Q: The target is an acyl carrier protein from Bacteroidota: MGRITEEQIKEDLIKFIKKEIVDPSVELDQNTVLSEAGVDSFSVVELVLFLERKHGITIGEKSMLPQNFRTVQTLATCASNSQ

The starting design is a 72-residue minibinder: SKSFNRRKKALKDYKDELIEKKASKETIESAIKLASNIAKFLAAVGSSEEHKEMIEFIKEVIKELEEYIAQQ

Computed backbone of the complex, before any changes:
Amino acid sequence: MGRITEEQIKEDLIKFIKKEIVDPSVELDQNTVLSEAGVDSFSVVELVLFLERKHGITIGEKSMLPQNFRTVQTLATCASNSQ
Amino acid sequence: SKSFNRRKKALKDYKDELIEKKASKETIESAIKLASNIAKFLAAVGSSEEHKEMIEFIKEVIKELEEYIAQQ
């Protein structure tokens, strides 16, 4: 398995967050501010575990910054750059 | 809170699965780095009792993983 695309990471993140983190009724797209949608600091645990388990992506210590978890788009870019 | 409990369980389940499936030393070392990075993030963004409790739980997970590979 080579590198996955940023777009695939983004799609997988949206599916995961809708399924496991936020209420099923929440509308979520790549630009939704995650903290306003119900994704709190503890949710970062599951997001980081998801990226590791699904894609083998480890976000580096220096990239573990709140701004990188603002939206699915920023998180997917961060994850893509961590490949 | 409900979010706290779900994420604590997710981390516990992740650790238990690694040990149950006898993950390689390399995989366990990667998991330890992952857990350490999560703990540092939580320390930086919050200081609530739940943040402190999650950080302490993560340290316990790291200790268990370290003990596991030390016995291999």
């Amino acid at each position: 398995m080579g590198r996955i695309t940023e777009e695939q990471i983004k799609e997988d993140l949206i599916k995961f967050i809708k399924k496991e983190i936020v209420d099923p009724s929440v509308e979520l797209d790549q630009n939704t501010v995650l903290s306003e949608a119900g994704v709190d600091s503890f949710s970062v645990v599951e997001l980081v575990l998801f990226l590791e388990r699904k894609h083998g992506i480890t976000i580096g210590e220096k990239s573990m910054l709140p701004q990188n978890f603002r939206t699915v788009q920023t998180l997917a870019t961060c994850a893509s750059n961590s490949q | 809170s409900k979010s706290f409990n779900r994420r604590k369980k997710a981390l516990k389940d992740y650790k238990d699965e690694l040990i149950e499936k006898k993950a390689s030393k390399e995989t366990i070392e990667s998991a330890i780095k992952l857990a350490s990075n999560i703990a540092k993030f939580l320390a930086a963004v919050g200081s609530s009792e739940e943040h402190k409790e999650m950080i302490e739980f993560i340290k316990e997970v790291i200790k268990e993983l370290e003990e596991y590979i030390a016995q291999q």

How does it sit?

A: All structures and outcomes here reflect a model's prediction of the interface, and none is a laboratory measurement. The binder's first helix runs along target F42, E46, L49 and R53. Its second covers target V45 and V48 and sets F41 against a nonpolar patch around target M64. Its third meets target S41 and F42.

Q: Trial 1 changes binder L to N at position 42 and E to S at position 50. What happens?

A: The design is predicted to bind more weakly. Binder L42 rests against target S41, whereas asparagine only grazes target F42. Serine at 50 keeps the glutamate's contact with F42. Lost nonpolar packing is a plausible cause, though neither mutation is tested alone.

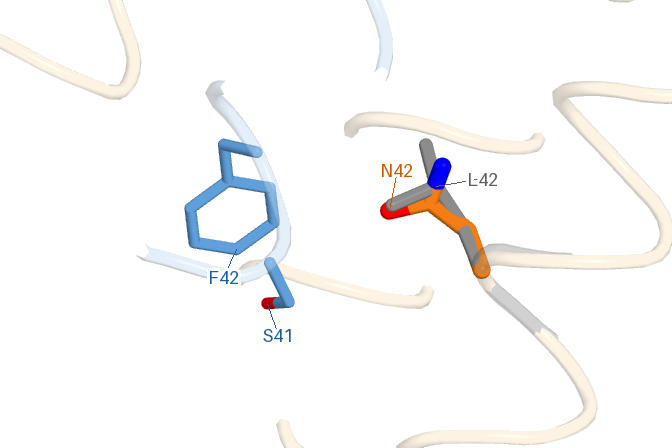
L to N at position 42 near target S41 and F42, with the old side chain gray, the new one orange and target residues blue. Throughout, dashed lines are the polar contacts of just the one model drawn; the text follows the consensus of the predictions, so the two can differ.

Q: Trial 2 tries R to I at position 7 and K to R at position 40.

A: Predicted affinity is essentially unchanged. Isoleucine still touches target F42, V45 and E46, but gives up the arginine's hydrogen bond to S43 and salt bridge to E46. Binder S3 picks up hydrogen bonds to both, perhaps compensating, and binder R40 preserves the salt bridge to target E61.

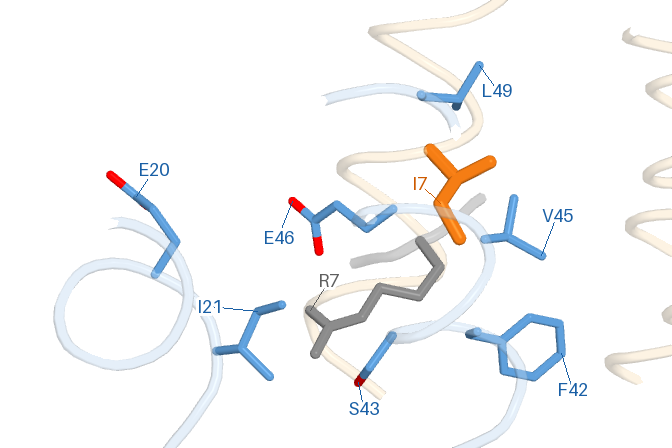
R to I at position 7, near target F42, S43, V45 and E46.

Q: What about F to K at position 41, in trial 3?

A: Predicted affinity decreases sharply, and the model cannot place the binder with confidence. The phenylalanine lies against target V44, M64, L65, P66 and F69. Lysine would bring a charge into that greasy patch, which probably explains the loss.

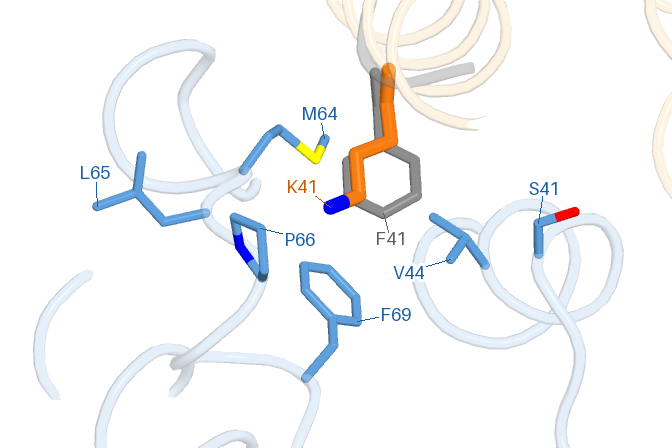
F to K at position 41, with target V44, M64, L65, P66 and F69.

Q: Trial 4 combines A to E at position 10 with M to F at position 54.

A: The pair is predicted to bind more weakly. Binder A10 touches target E46, so glutamate there puts two negative charges close together. Binder F54 adds target V45 to its contact with F42, but packing on target V48, E52 and R53 is lost elsewhere. Repulsion may contribute, although the effects cannot be separated.

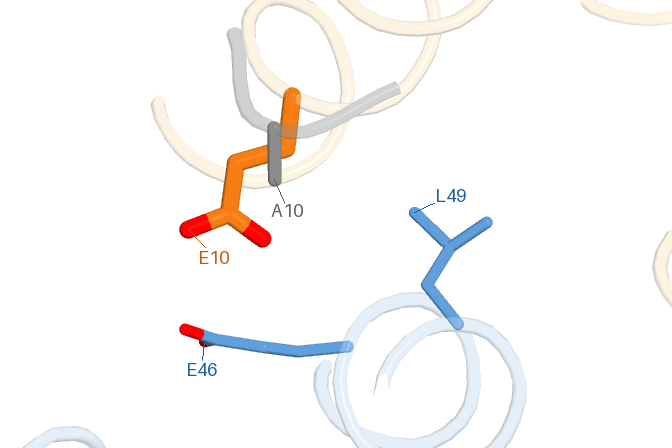
A to E at position 10, beside target E46 and L49.

Q: Trial 5 repeats A to E at position 10, now with F to W at position 41.

A: A large decrease in predicted affinity follows. Binder E10 again sits near target E46, though it also pairs with R53. Tryptophan keeps the phenylalanine's contacts and adds a hydrogen bond to the backbone of target S41. The larger ring might fit poorly, but the contacts do not show that, and the charge clash remains a suspect.

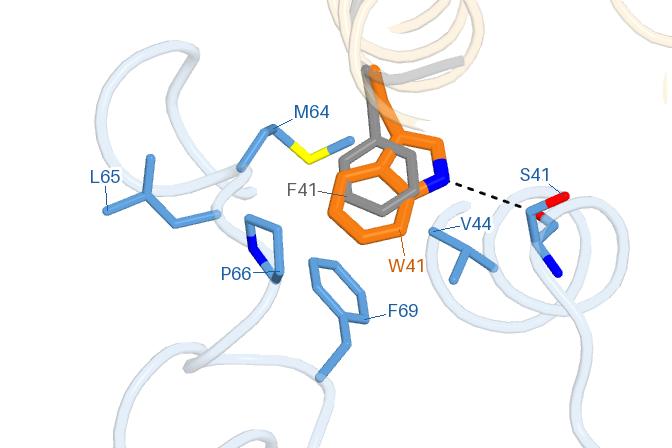
F to W at position 41, among target S41, V44, M64, P66 and F69.

Q: How do Y to Q at position 14 and E to D at position 17 fare in trial 6?

A: Predicted affinity decreases. Binder Y14 spans target L49 and R53, while glutamine keeps only L49. Aspartate, shorter than glutamate, loses the salt bridge to R53. Both mutations withdraw from the same arginine, so either could matter.

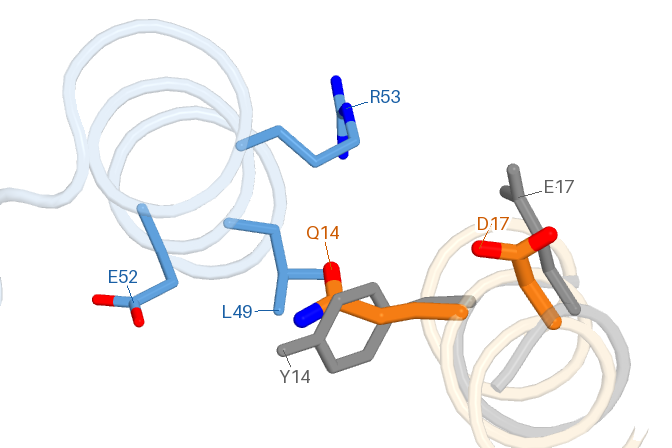
Y to Q at position 14 and E to D at position 17, near target L49, E52 and R53.

Q: Trial 7 makes I to L at position 38 and F to Y at position 41.

A: This design is predicted to bind more tightly and becomes the incumbent, replacing the start. Leucine still covers target V45 and V48, and tyrosine keeps the ring's nonpolar partners. Binder L11 gains target L49, while binder R7 loses some packing on target E46. A subtly better fit is possible, but such similar contacts explain little.

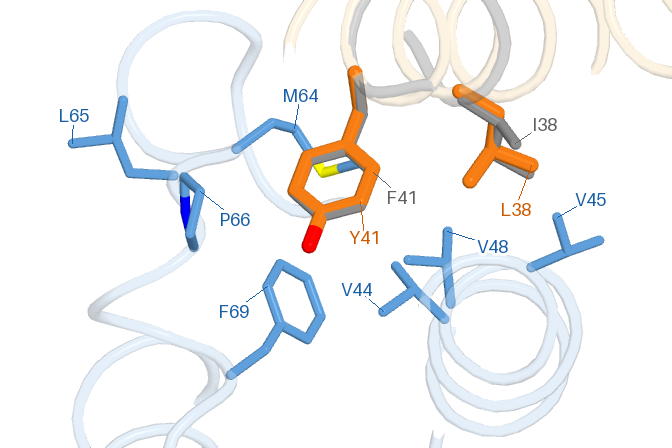
I to L at position 38 and F to Y at position 41, against target V44, V45, V48 and M64.

Q: From there, trial 8 tries R to Y at position 7 and E to D at position 50.

A: It is predicted to bind much more weakly. Tyrosine retains the hydrogen bond to target S43 but loses V45 and the salt bridge to E46. Binder D50 still touches target F42. Since isoleucine also gave up that bridge without evident cost, the rigid ring or the shorter acid seems a likelier cause.

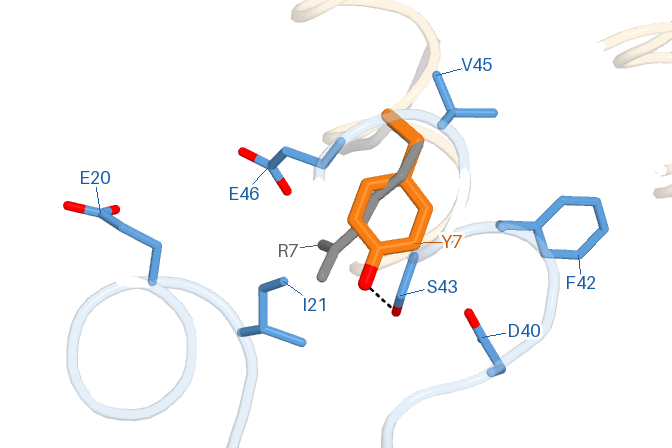
R to Y at position 7, near target F42, S43, V45 and E46.

Q: Trial 9 brings F to M at position 4 and L to H at position 42.

A: Predicted affinity falls below the incumbent's. Methionine keeps the phenylalanine's contact with target F42. Histidine trades the leucine's packing on target S41 for a hydrogen bond to its backbone and contact with F42. Both polar replacements at binder position 42 accompany losses, suggesting a nonpolar preference, though each has a companion mutation.

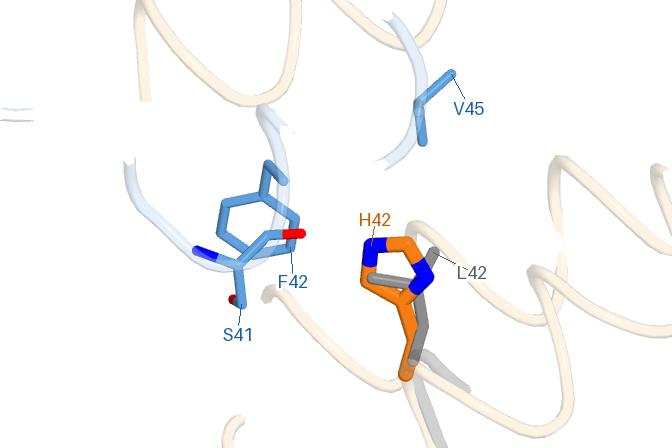
L to H at position 42, beside target S41, F42 and V45.

Q: And E to Q at position 17 with H to D at position 51, in trial 10?

A: Predicted affinity decreases greatly. Glutamine swaps the salt bridge to target R53 for a hydrogen bond. Binder H51 hydrogen-bonds to target S41 and leans on F42, whereas aspartate loses the bond and hardly reaches the ring. That looks like the more damaging change, as it leaves an acid near a nonpolar surface.

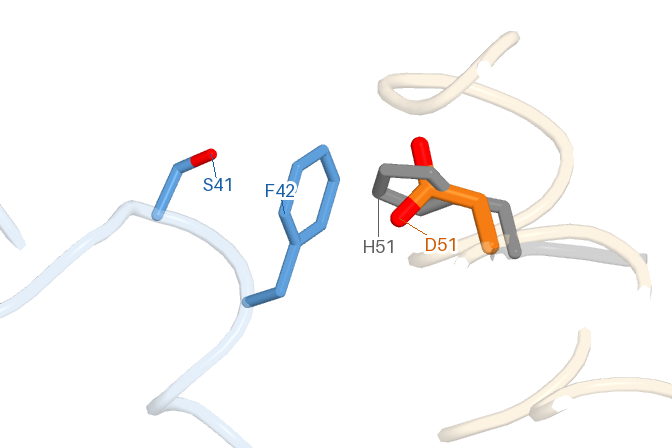
H to D at position 51, near target S41 and F42.

Q: Trial 11 changes K to S at position 40 and Y to P at position 41.

A: The design is predicted to bind far more weakly, with no reliable placement on the target. Serine cannot reproduce the lysine's salt bridge to target E61. Proline removes the ring from the patch around target M64 and tends to disrupt helices, so it is probably the main problem.

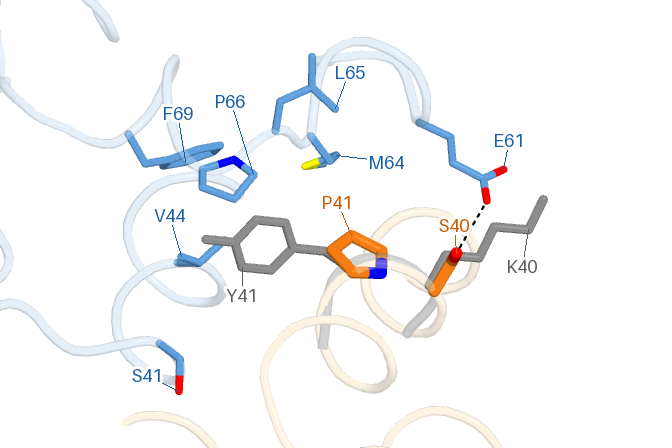
K to S at position 40 and Y to P at position 41, with target V44, E61, M64 and P66.

Q: What does R to A at position 7 do in trial 12?

A: Predicted affinity increases, and the mutation joins L38 and Y41 in the incumbent. Alanine keeps contact with target F42 and V45 while surrendering the bonds to S43 and E46. Binder R6 now hydrogen-bonds to target S43 and lies against E46, and binder L11 reaches target V45. A small side chain seems to let the helix settle while its neighbor handles the polar contacts.

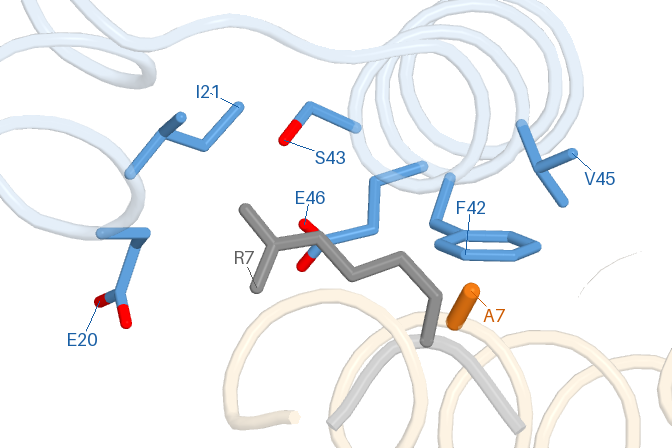
R to A at position 7, near target F42, S43, V45 and E46.

Q: Trial 13 pairs S to R at position 3 with R to A at position 6.

A: Predicted affinity holds about level, so the incumbent stays. Alanine abandons the arginine's bonds to target S43, E46 and the E20 backbone. Binder R3 loses the serine's hydrogen bond to target D40 but takes over the bonds to E20 and E46. Apparently an arginine can serve from either helical turn.

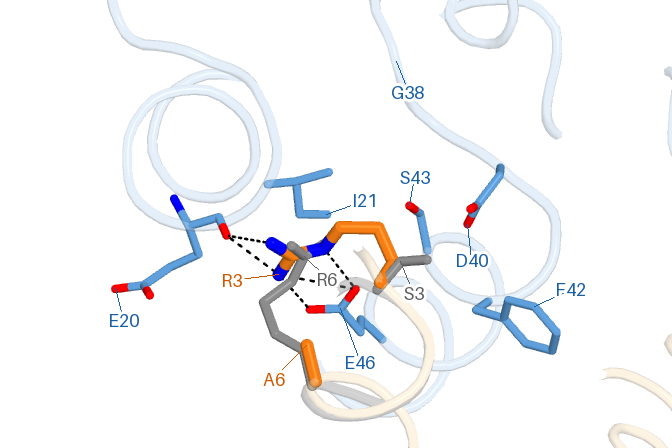
S to R at position 3 and R to A at position 6, near target E20, D40, S43 and E46.

Q: Trial 14 tries R to K at position 6 and L to M at position 34.

A: The design is predicted to bind about as tightly as the incumbent. Lysine keeps the hydrogen bond to the target's E20 backbone but loses the S43 bond and E46 salt bridge. Methionine adds target L49 to the leucine's contacts with V48 and E52. Gains and losses may cancel.

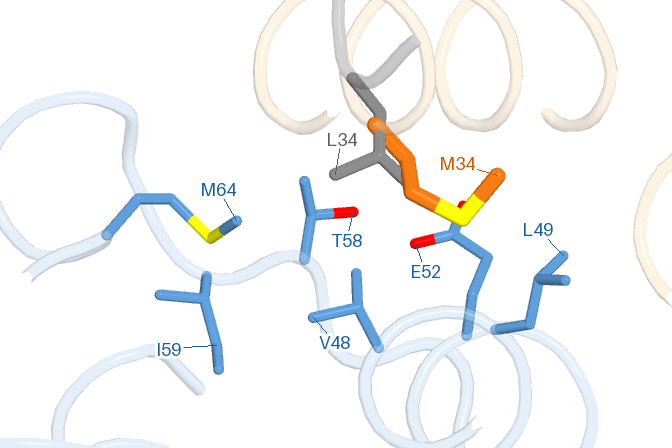
L to M at position 34, beside target V48, L49 and E52.

Q: Trial 15 makes V to A at position 45 of the binder.

A: Predicted affinity barely moves. The valine only brushes target S41 and P66, and alanine brushes S41 alone. Binder Y41 loses contact with target P66 and F69, yet the design tolerates it. The mutated position seems peripheral.

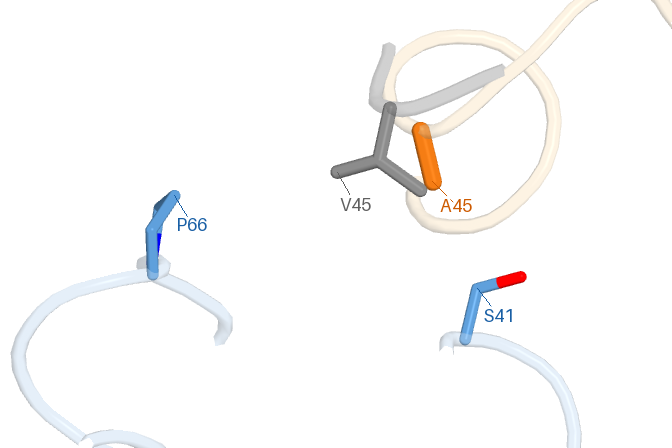
V to A at binder position 45, near target S41 and P66.

Q: What follows from E to K at position 17, in trial 16?

A: There is no appreciable change in predicted affinity. The salt bridge to target R53 disappears, and lysine finds no lasting partner. That bridge therefore looks dispensable, which points toward binder positions 14 and 51 as the sources of the losses in trials 6 and 10.

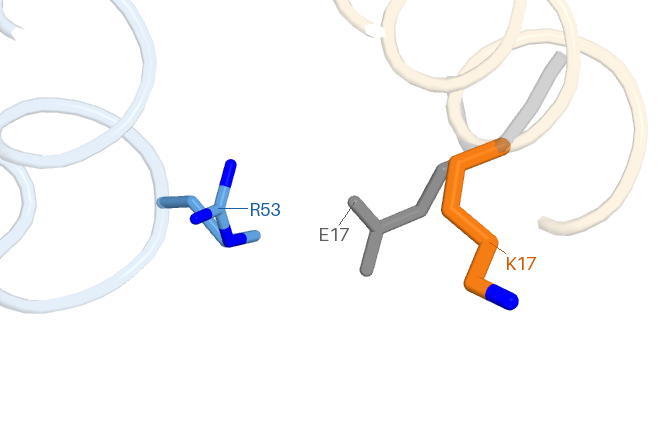
E to K at position 17, near target R53.

Q: Trial 17 combines D to Q at position 13 with E to Y at position 17.

A: Predicted affinity stays much the same. Either residue at binder position 13 scarcely reaches target R53, and tyrosine replaces the glutamate's salt bridge with packing against that arginine. This edge appears to accept varied chemistry.

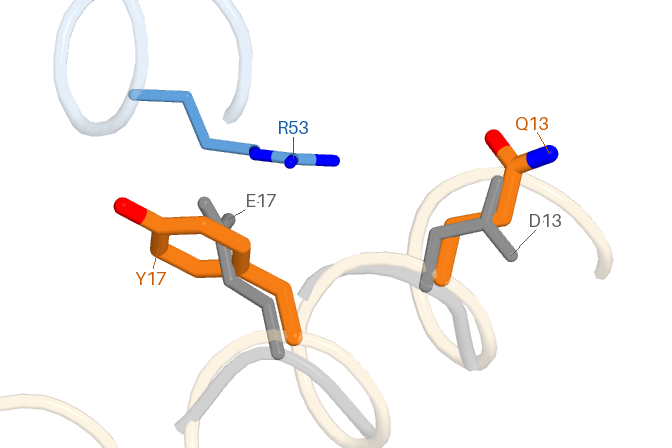
D to Q at position 13 and E to Y at position 17, near target R53.

Q: How about Y to F at position 14, in trial 18?

A: It is predicted to bind about equally well. Phenylalanine keeps the packing on target L49, E52 and R53, losing only the hydrogen bond to E52. Alongside the glutamine result, this suggests the ring matters more than its hydroxyl.

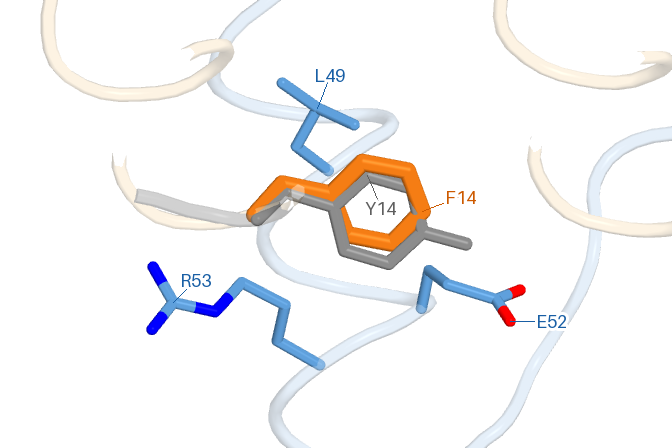
Y to F at position 14, against target L49, E52 and R53.

Q: Trial 19 makes L to I at position 38 and Y to F at position 41.

A: Predicted affinity is little changed, and the incumbent stands. Isoleucine loses target M64 and phenylalanine loses target S41, while their other contacts persist. This reverses trial 7, so that pair's advantage is not evident once binder A7 is present.

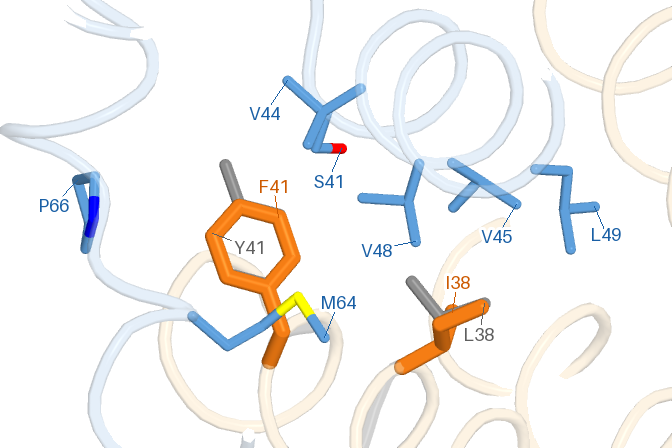
L to I at position 38 and Y to F at position 41, near target S41, V45, V48 and M64.

Q: Which design is best overall?

A: The design from trial 12, carrying A7, L38 and Y41, has a confidently modelled interface and is predicted to bind much more tightly than the start. Its sequence is: SKSFNRAKKALKDYKDELIEKKASKETIESAIKLASNLAKYLAAVGSSEEHKEMIEFIKEVIKELEEYIAQQ

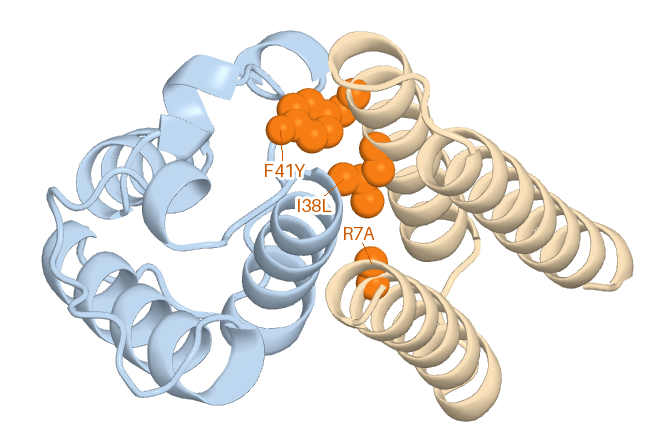
The final complex, with the target pale blue, the binder pale orange and side chains that differ from the start as orange spheres.

Q: What does this target want from a binder?

A: The predictions favor nonpolar coverage of target F42, V44, V45, V48, L49 and M64. On the binder, that means tyrosine or phenylalanine at 41, leucine or isoleucine at 38, and a small residue at 7, with a basic neighbor at 3 or 6. Paired mutations suggest keeping an aromatic ring at 14, leucine at 42 and histidine at 51. Binder positions 13, 17 and 45 appear flexible.

The predictions disfavor lysine at binder position 41. With less certainty, they also argue against proline or tryptophan there, tyrosine at 7, aspartate at 51, and glutamate at 10 beside target E46.